Reshaping a nanobody against a TonB C-terminal domain-containing protein

A histidine, the only one in the binding site, sits on a helix of the target, a TonB C-terminal domain-containing protein from Phyllobacteriaceae. The site extends from that helix to nearby strands and loops. All structures here are models, and all effects on binding are computed from them rather than measured.

Target sequence: MKRLLLGLAFLTAAMLPAHAAETDAEFAQRLHQHLMTVRADERVIAVARDASPSNVTVEFRLDPEGKVGKPKIVHSILSQDAQKAILAALGDLPPILLNGYVAEATYQLPLRLEYTEPVPPAAPAQ

Starting nanobody: QVQLVESGGGLVQAGDSLRLSCAASGRTDDLKFMAWFRQAPGKEREFVAAIDLELEITYYADSVRGRFTISKDNAKNTVNLRMNSLKSEDTAIYYCAAFRSPRPRYVLKEGDYQYWGQGTQVTVSS

The two are predicted to dock like this:
């Protein structure tokens, strides 16, 4: 019986090189990807289903731990309930790894909400 | 090589609005960020606002948050700074700056920007 040794994958790709600071362009890419995971939140999916397609602009800062702080929507035609759902999902995001980055700016980021009906699984052959 | 040309500076009254434009020409297809910096007489040049040209994430200094908006317009490689609720403290020469991927760069630091315009004077009288 062969054992699978997965311990080596544990030195995760999440670590940045200790010798080089991440550039702001590289951090912007990670920040964008991090914020975009909010679109997988069921509350945000519900908004997208009801109002697809929609664009919102989110304003936020990062706290010293990398948590999204005091997010607000600065431009949107969505209902107040839809906006609250998006903000709640943003507030529940885990901290982003700062890795020596110091966020001294207020960010604004466009968030496109788009819902595509999932393709149903093929029915079993009868 | 990239050439940056600013326009839109002038003399205005406190409380007025003004729009600056920066047109980039030359080899612009791999520009990553464009930014505005400003320098008041007797002070160090300071960061104002930046935009990631691909992701459209925008960055604002605290001194201009809520009053200034950086955006790219329908003309490719043109970036605007809309300045609302202008104060006498906003009097400065405003410089457009840019840098390109994939080099290491700090968005908030002037020293990393590769290309600079000649600046446009904004004067806000009381």
């Amino acid at each position: 019986m062969k054992r699978l040794l997965l311990g080596l994958a544990f030195l995760t790709a999440a670590m940045l090189p200790a010798h080089a600071a991440e550039t702001d362009a590289e951090f912007a890419q990670r920040l964008h990807q991090h914020l975009m995971t909010v679109r997988a939140d069921e509350r945000v999916i519900a908004v997208a289903r009801d109002a697809s397609p929609s664009n919102v602009t989110v304003e936020f800062r990062l706290d010293p731990e990398g948590k999204v702080g005091k997010p607000k929507i600065v431009h949107s035609i969505l209902s107040q309930d839809a906006q609250k759902a998006i903000l709640a999902a943003l507030g529940d995001l885990p901290p982003i790894l700062l890795n020596g980055y110091v966020a001294e700016a207020t960010y604004q980021l466009p968030l496109r909400l788009e819902y595509t009906e999932p393709v149903p699984p093929a029915a079993p052959a009868q | 090589q990239v050439q940056l040309v600013e326009s839109g500076g002038g003399l205005v009254q406190a409380g007025d609005s003004l729009r600056l434009s920066c047109a980039a020409s030359g080899r612009t297809d791999d520009l990553k960020f464009m930014a505005w910096f400003r320098q008041a007489p007797g002070k160090e040049r300071e960061f104002v606002a930046a935009i990631d040209l691909e992701l459209e994430i925008t960055y604002y200094a605290d001194s201009v948050r809520g009053r200034f908006t950086i955006s790219k317009d329908n003309a490719k490689n043109t970036v605007n700074l809309r300045m609302n609720s202008l104060k006498s403290e906003d009097t400065a020469i405003y410089y457009c700056a840019a840098f390109r991927s994939p080099r290491p760069r700090y968005v908030l630091k002037e020293g990393d920007y590769q290309y600079w315009g000649q600046g446009t004077q904004v004067t806000v009288s009381s």

Numbering runs sequentially along each chain, without an antibody scheme. Initially, the nanobody's CDR1 and CDR3 meet the target around D24 and A25, CDR2 spans the helix and a strand, and framework Y60 continues the backbone pairing with that strand. Every swap is in the nanobody, and each mutant is compared with the parent, the best design so far.

What happens with R103->P and Y106->R in CDR3, where R103 grazes target T23 and Y106 rests on target D24? Predicted binding is improved, and both swaps enter the parent. P103 and R106 touch those same residues only lightly. Proline may stiffen the loop and arginine may suit the acidic surroundings, but their effects cannot be separated.

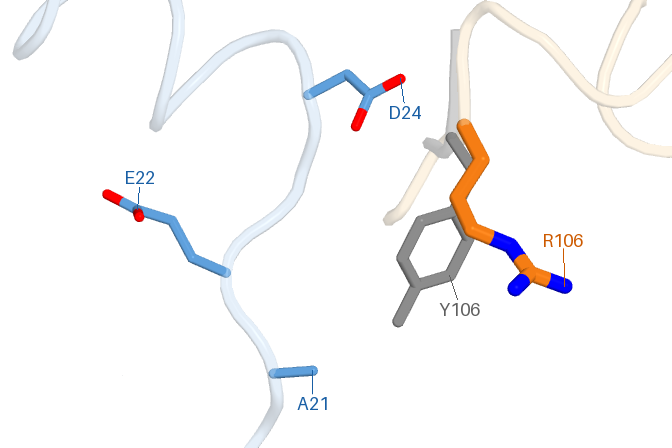
Y106->R, with the old side chain gray, the new one orange, and target A21, E22 and D24 blue. These views use one predicted model apiece and draw its polar contacts as dashes; the description keeps to bonds found in a majority of the models.

CDR3's P102 has no lasting contact with the target; what does P102->D do? It is predicted to stabilize the complex greatly and is carried forward. D102 makes no lasting contact either, but nanobody R106 now forms a salt bridge with target D24, and L108 reaches target A103, while Y59 leaves target A105. The effect is probably indirect, with the loop settling differently once the proline is gone.

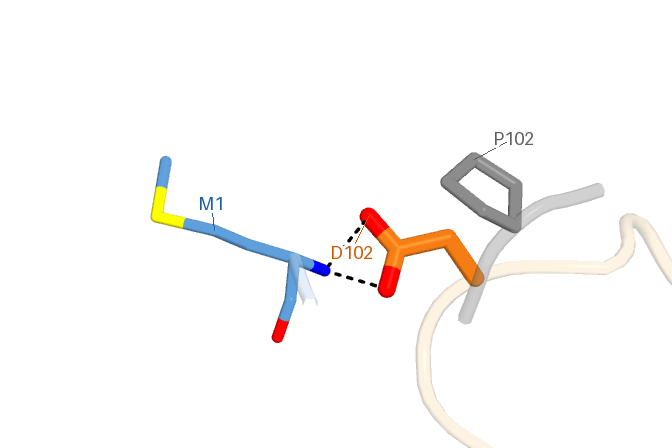
P102->D, shown with target M1.

How does Y59->N fare, given that this CDR2 tyrosine lies against target Y107? It is computed to be strongly unfavorable. The mutant has no reliable pose, so its contacts are unknown, though a short amide plausibly cannot cover the surface that tyrosine does.

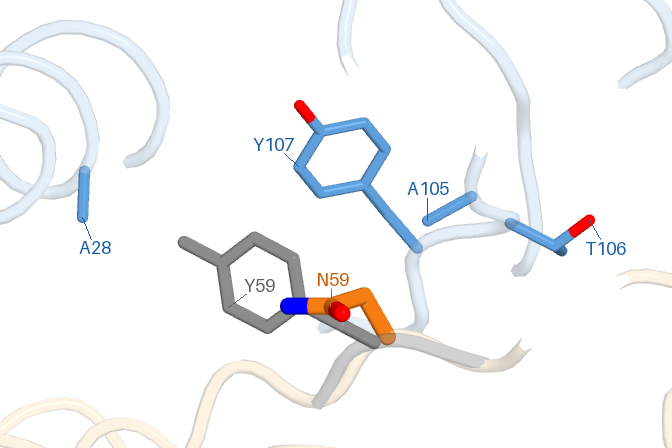
Y59->N, overlaid on the parent's pose, near target A105, T106 and Y107.

And Y59->S, which puts a serine in place of the tyrosine beside target Y107? Predicted binding is sharply reduced. Serine still touches Y107, but the nanobody shifts and R106 loses its salt bridge to target D24. The tyrosine may help hold the whole binder in position.

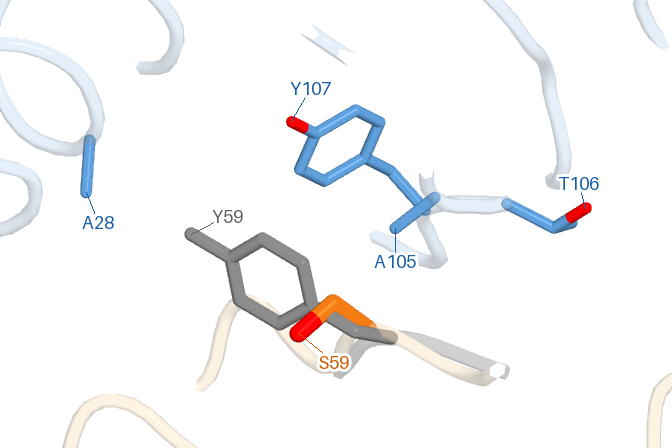
Y59->S beside target A105, T106 and Y107.

What of L55->G with Y59->F, when CDR2's L55 covers target A28, Q29 and H32 and Y59 meets target Y107? The pair is predicted to destabilize the complex severely, and no dependable pose emerges. Glycine removes a hydrophobic side chain from the helix and phenylalanine removes a hydroxyl; either loss could matter.

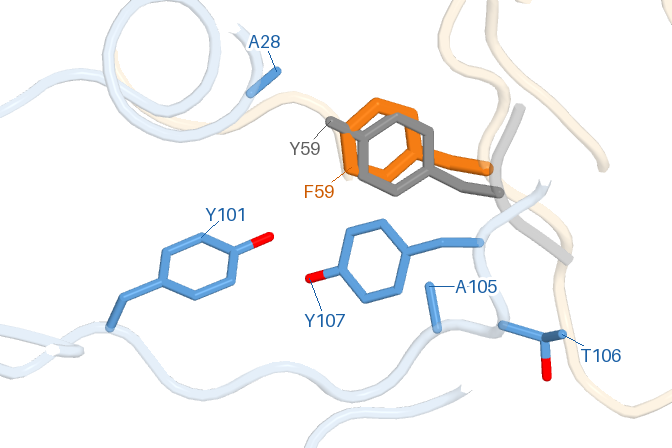
Y59->F near target Y101, A105 and Y107.

In CDR3, R105 makes a backbone hydrogen bond with target D24, while R106 salt-bridges D24 and leans on target Y101. What follows from R105->H and R106->Y? Predicted binding is much reduced. Y106 still lies against D24 and Y101, but the salt bridge and the backbone bond are gone. Losing these polar links is a likely cause, though neither swap is isolated.

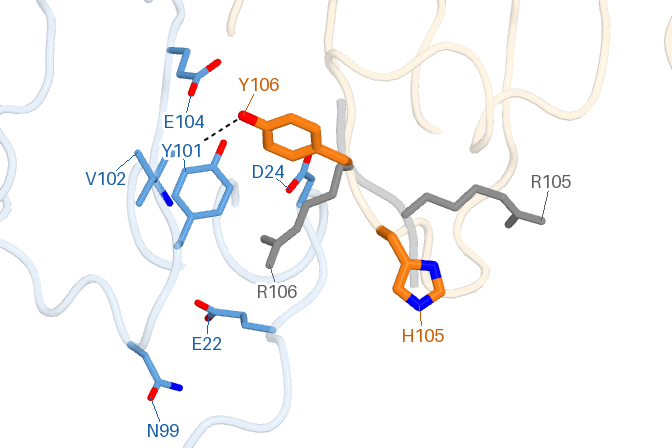
R106->Y and R105->H around target E22, D24 and Y101.

CDR2's I57 nestles among target A28, H32 and L109; how does I57->N compare? This swap is computed to be highly unfavorable, and the model cannot place the mutant with confidence. An amide probably fits poorly in this largely nonpolar spot between helix and strand.

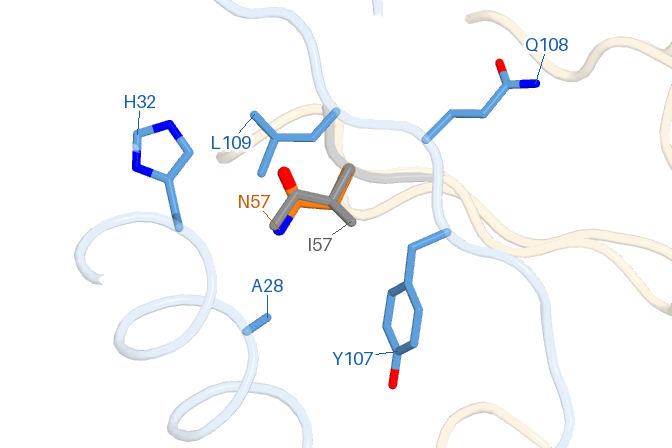
I57->N, overlaid on the parent's pose, among target A28, H32 and L109.

What about L55->D and V107->I, where L55 covers target A28, Q29 and H32, and CDR3's V107 touches target D24 and bonds to it through the backbone? Together they are predicted to destabilize the complex greatly. With no trustworthy pose, one can only infer that a charge against the helix, extra bulk beside D24, or both are costly.

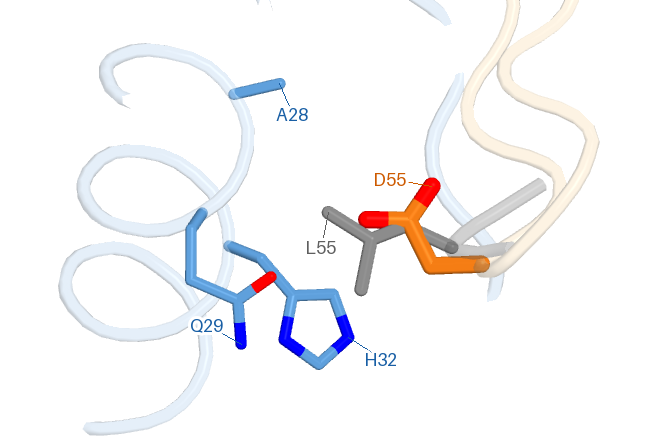
L55->D, overlaid on the parent's pose, facing target A28, Q29 and H32.

I57 sits by target A28, H32 and L109, and CDR3's L108 lies along the target loop from A103 to A105. What do I57->R and L108->Y bring? Predicted binding is steeply reduced, and the pose is uncertain. Arginine may bury a charge and tyrosine may crowd the loop, but their shares are unknown.

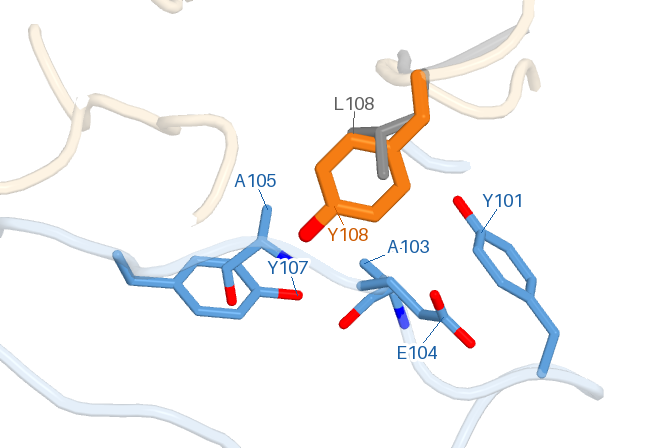
L108->Y, overlaid on the parent's pose, by target A103, E104 and A105.

CDR2's D52 only brushes target A28; what is the effect of D52->T? It is computed to be very unfavorable. Threonine brushes A28 just as lightly, and nanobody F33 gains contact with target D24, so the contacts do not explain the result.

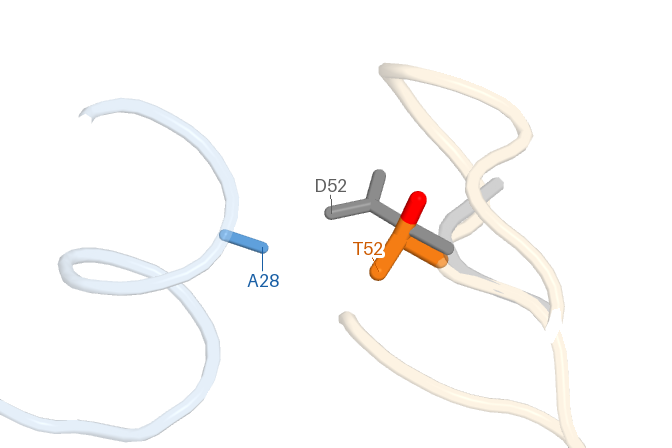
D52->T near target A28.

How does the complex respond to S101->N, at a CDR3 serine that skims target A25? Predicted binding is essentially unchanged, and the parent stays. Asparagine also skims A25, and nanobody Y59 regains target A105. This edge position seems to accept either small, neutral side chain.

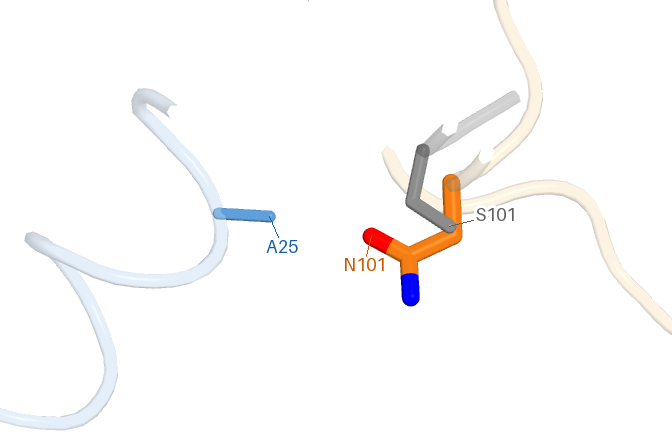
S101->N near target A25.

What happens when S101->E, beside target A25, accompanies R106->S, at the arginine engaging target D24 and Y101? The mutant is predicted to destabilize the complex markedly. E101 presses against A25 but approaches the like charge of target E26, while S106 hardly reaches D24. Repulsion and the lost salt bridge may both contribute.

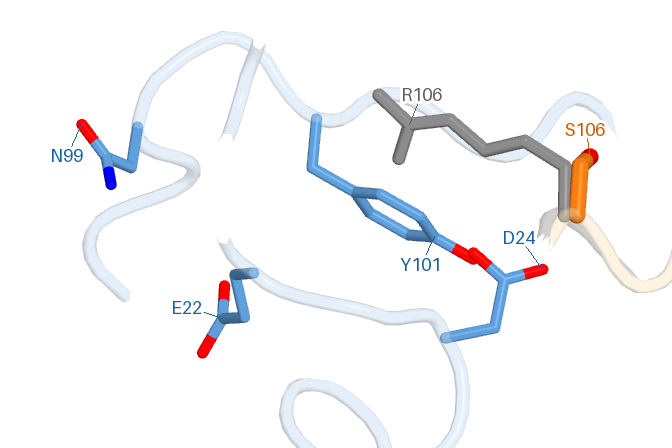
R106->S near target E22, D24 and Y101.

Y59 touches target Y107, and R105 bonds to the backbone of target D24; how do Y59->L and R105->G fare? Predicted binding is greatly reduced. Leucine contacts target A105 and Y107, but G105 lacks the backbone bond and nanobody L108 leaves target A103. Glycine may loosen CDR3, and leucine may be a poor stand-in for tyrosine.

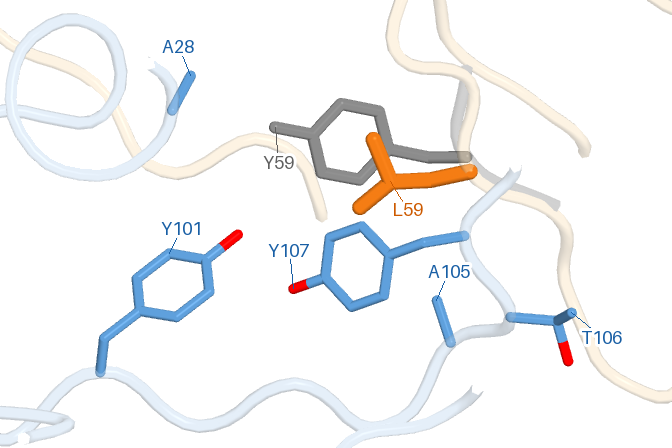
Y59->L near target A105, T106 and Y107.

What does D52->Y do at the aspartate that brushes target A28? It is computed to be favorable and joins the parent. Y52 lies across target A25, A28 and Q29 and hydrogen-bonds to Q29, as nanobody E54 now does too. L55 gives up target A28, I57 gives up target H32, and R106 fits less snugly against target D24. The small alanines probably leave room for a ring, which covers helix surface that aspartate and threonine scarcely reach.

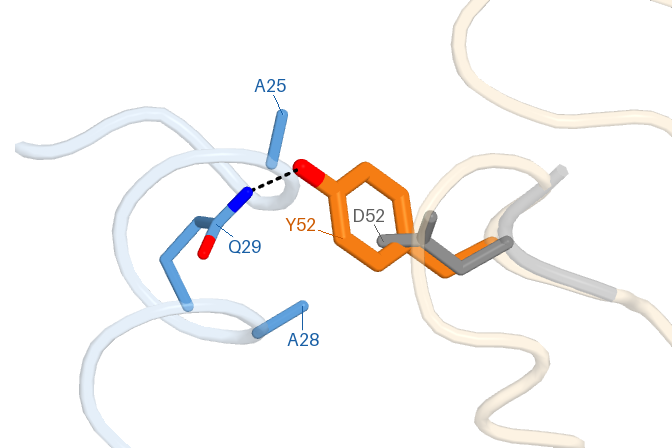
D52->Y against target A25, A28 and Q29.

Y59 now contacts target A103 and Y107; what comes of Y59->G? The swap is predicted to destabilize the complex substantially. Glycine only grazes the target from A105 to Y107, the pose moves, and nanobody K32 and P104 lose target A25 and T23, respectively. As with serine, removing the bulk seems to unsettle distant contacts.

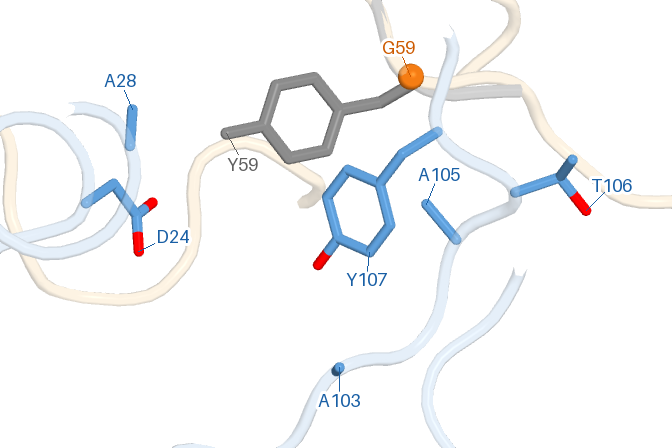
Y59->G near target A103, A105, T106 and Y107.

How does Y59->M compare with the tyrosine against target A103 and Y107? Predicted binding is reduced, though less drastically than with glycine. Methionine touches target A105 and Y107, but neither it nor nanobody L108 holds target A103. Its flexible chain may fill the space only in part.

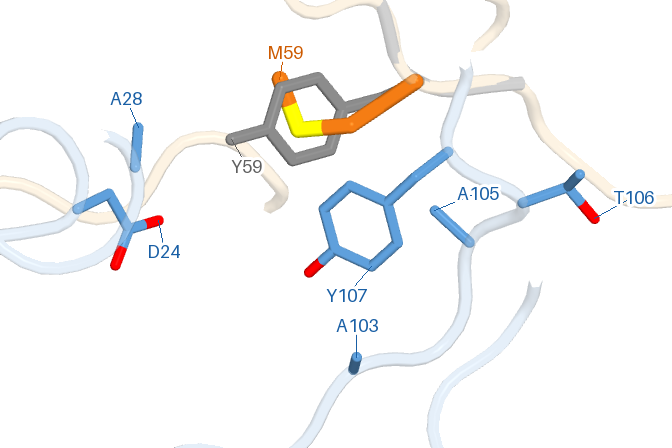
Y59->M near target A103, A105 and Y107.

And Y59->F alone, at the same tyrosine touching target A103 and Y107? It is computed to be strongly unfavorable. Phenylalanine keeps Y107 but loses A103. A ring alone is evidently insufficient, so the hydroxyl seems to matter, perhaps for reach or polarity, although no hydrogen bond from it is seen.

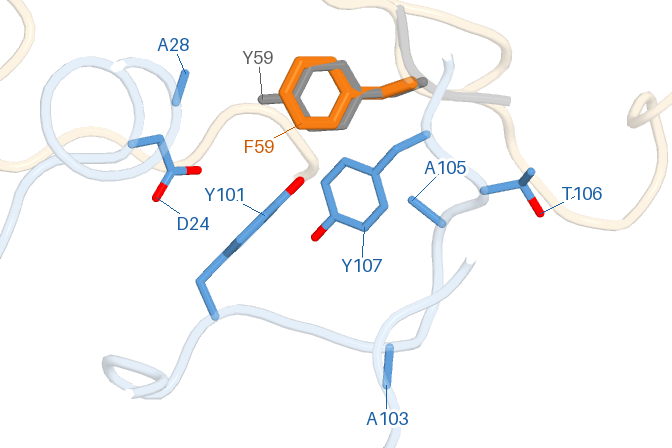
Y59->F near target Y101, A103 and Y107.

CDR1's F33 rests on target D24 and A25, while Y52 covers target A25, A28 and Q29 and bonds to Q29. What do F33->W and Y52->P yield? Predicted binding is heavily reduced. W33 contacts A25 and A28, P52 has no lasting contact, and both hydrogen bonds to Q29 disappear. Losing the tyrosine is a plausible cause, though tryptophan's bulk may add to it.

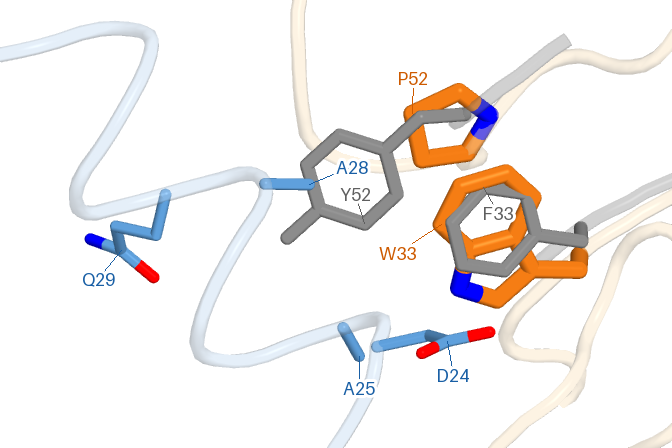
F33->W and Y52->P by target D24, A25, A28 and Q29.

The best design carries D52->Y, P102->D, R103->P and Y106->R. Its modelled interface is confident, and its predicted binding is far better than at the start.

Final nanobody: QVQLVESGGGLVQAGDSLRLSCAASGRTDDLKFMAWFRQAPGKEREFVAAIYLELEITYYADSVRGRFTISKDNAKNTVNLRMNSLKSEDTAIYYCAAFRSDPPRRVLKEGDYQYWGQGTQVTVSS

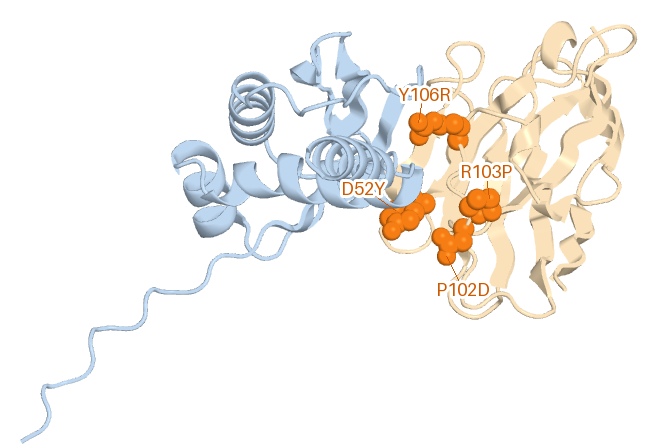
The whole final complex, with the target pale blue, the nanobody pale orange, and side chains that differ from the start as orange spheres.

Along the target's helix, the predictions favor a nanobody tyrosine at 52 that covers A25 and A28 and bonds to Q29, with hydrophobic L55 and I57 nearby. Along the target's strand they favor tyrosine specifically at 59. The backbone bonds from nanobody T58 and Y60 and the salt bridges from D62 and R65 complete that side, although none of these residues is varied.

Near target D24, the predictions favor arginine at nanobody position 106, supported by aspartate rather than proline at 102. Things to avoid are replacing Y59, putting asparagine at 57, and putting threonine at 52. With less certainty, since the evidence comes from paired swaps, they also argue against glycine or aspartate at 55, replacing R105, and adding negative charge near target E26.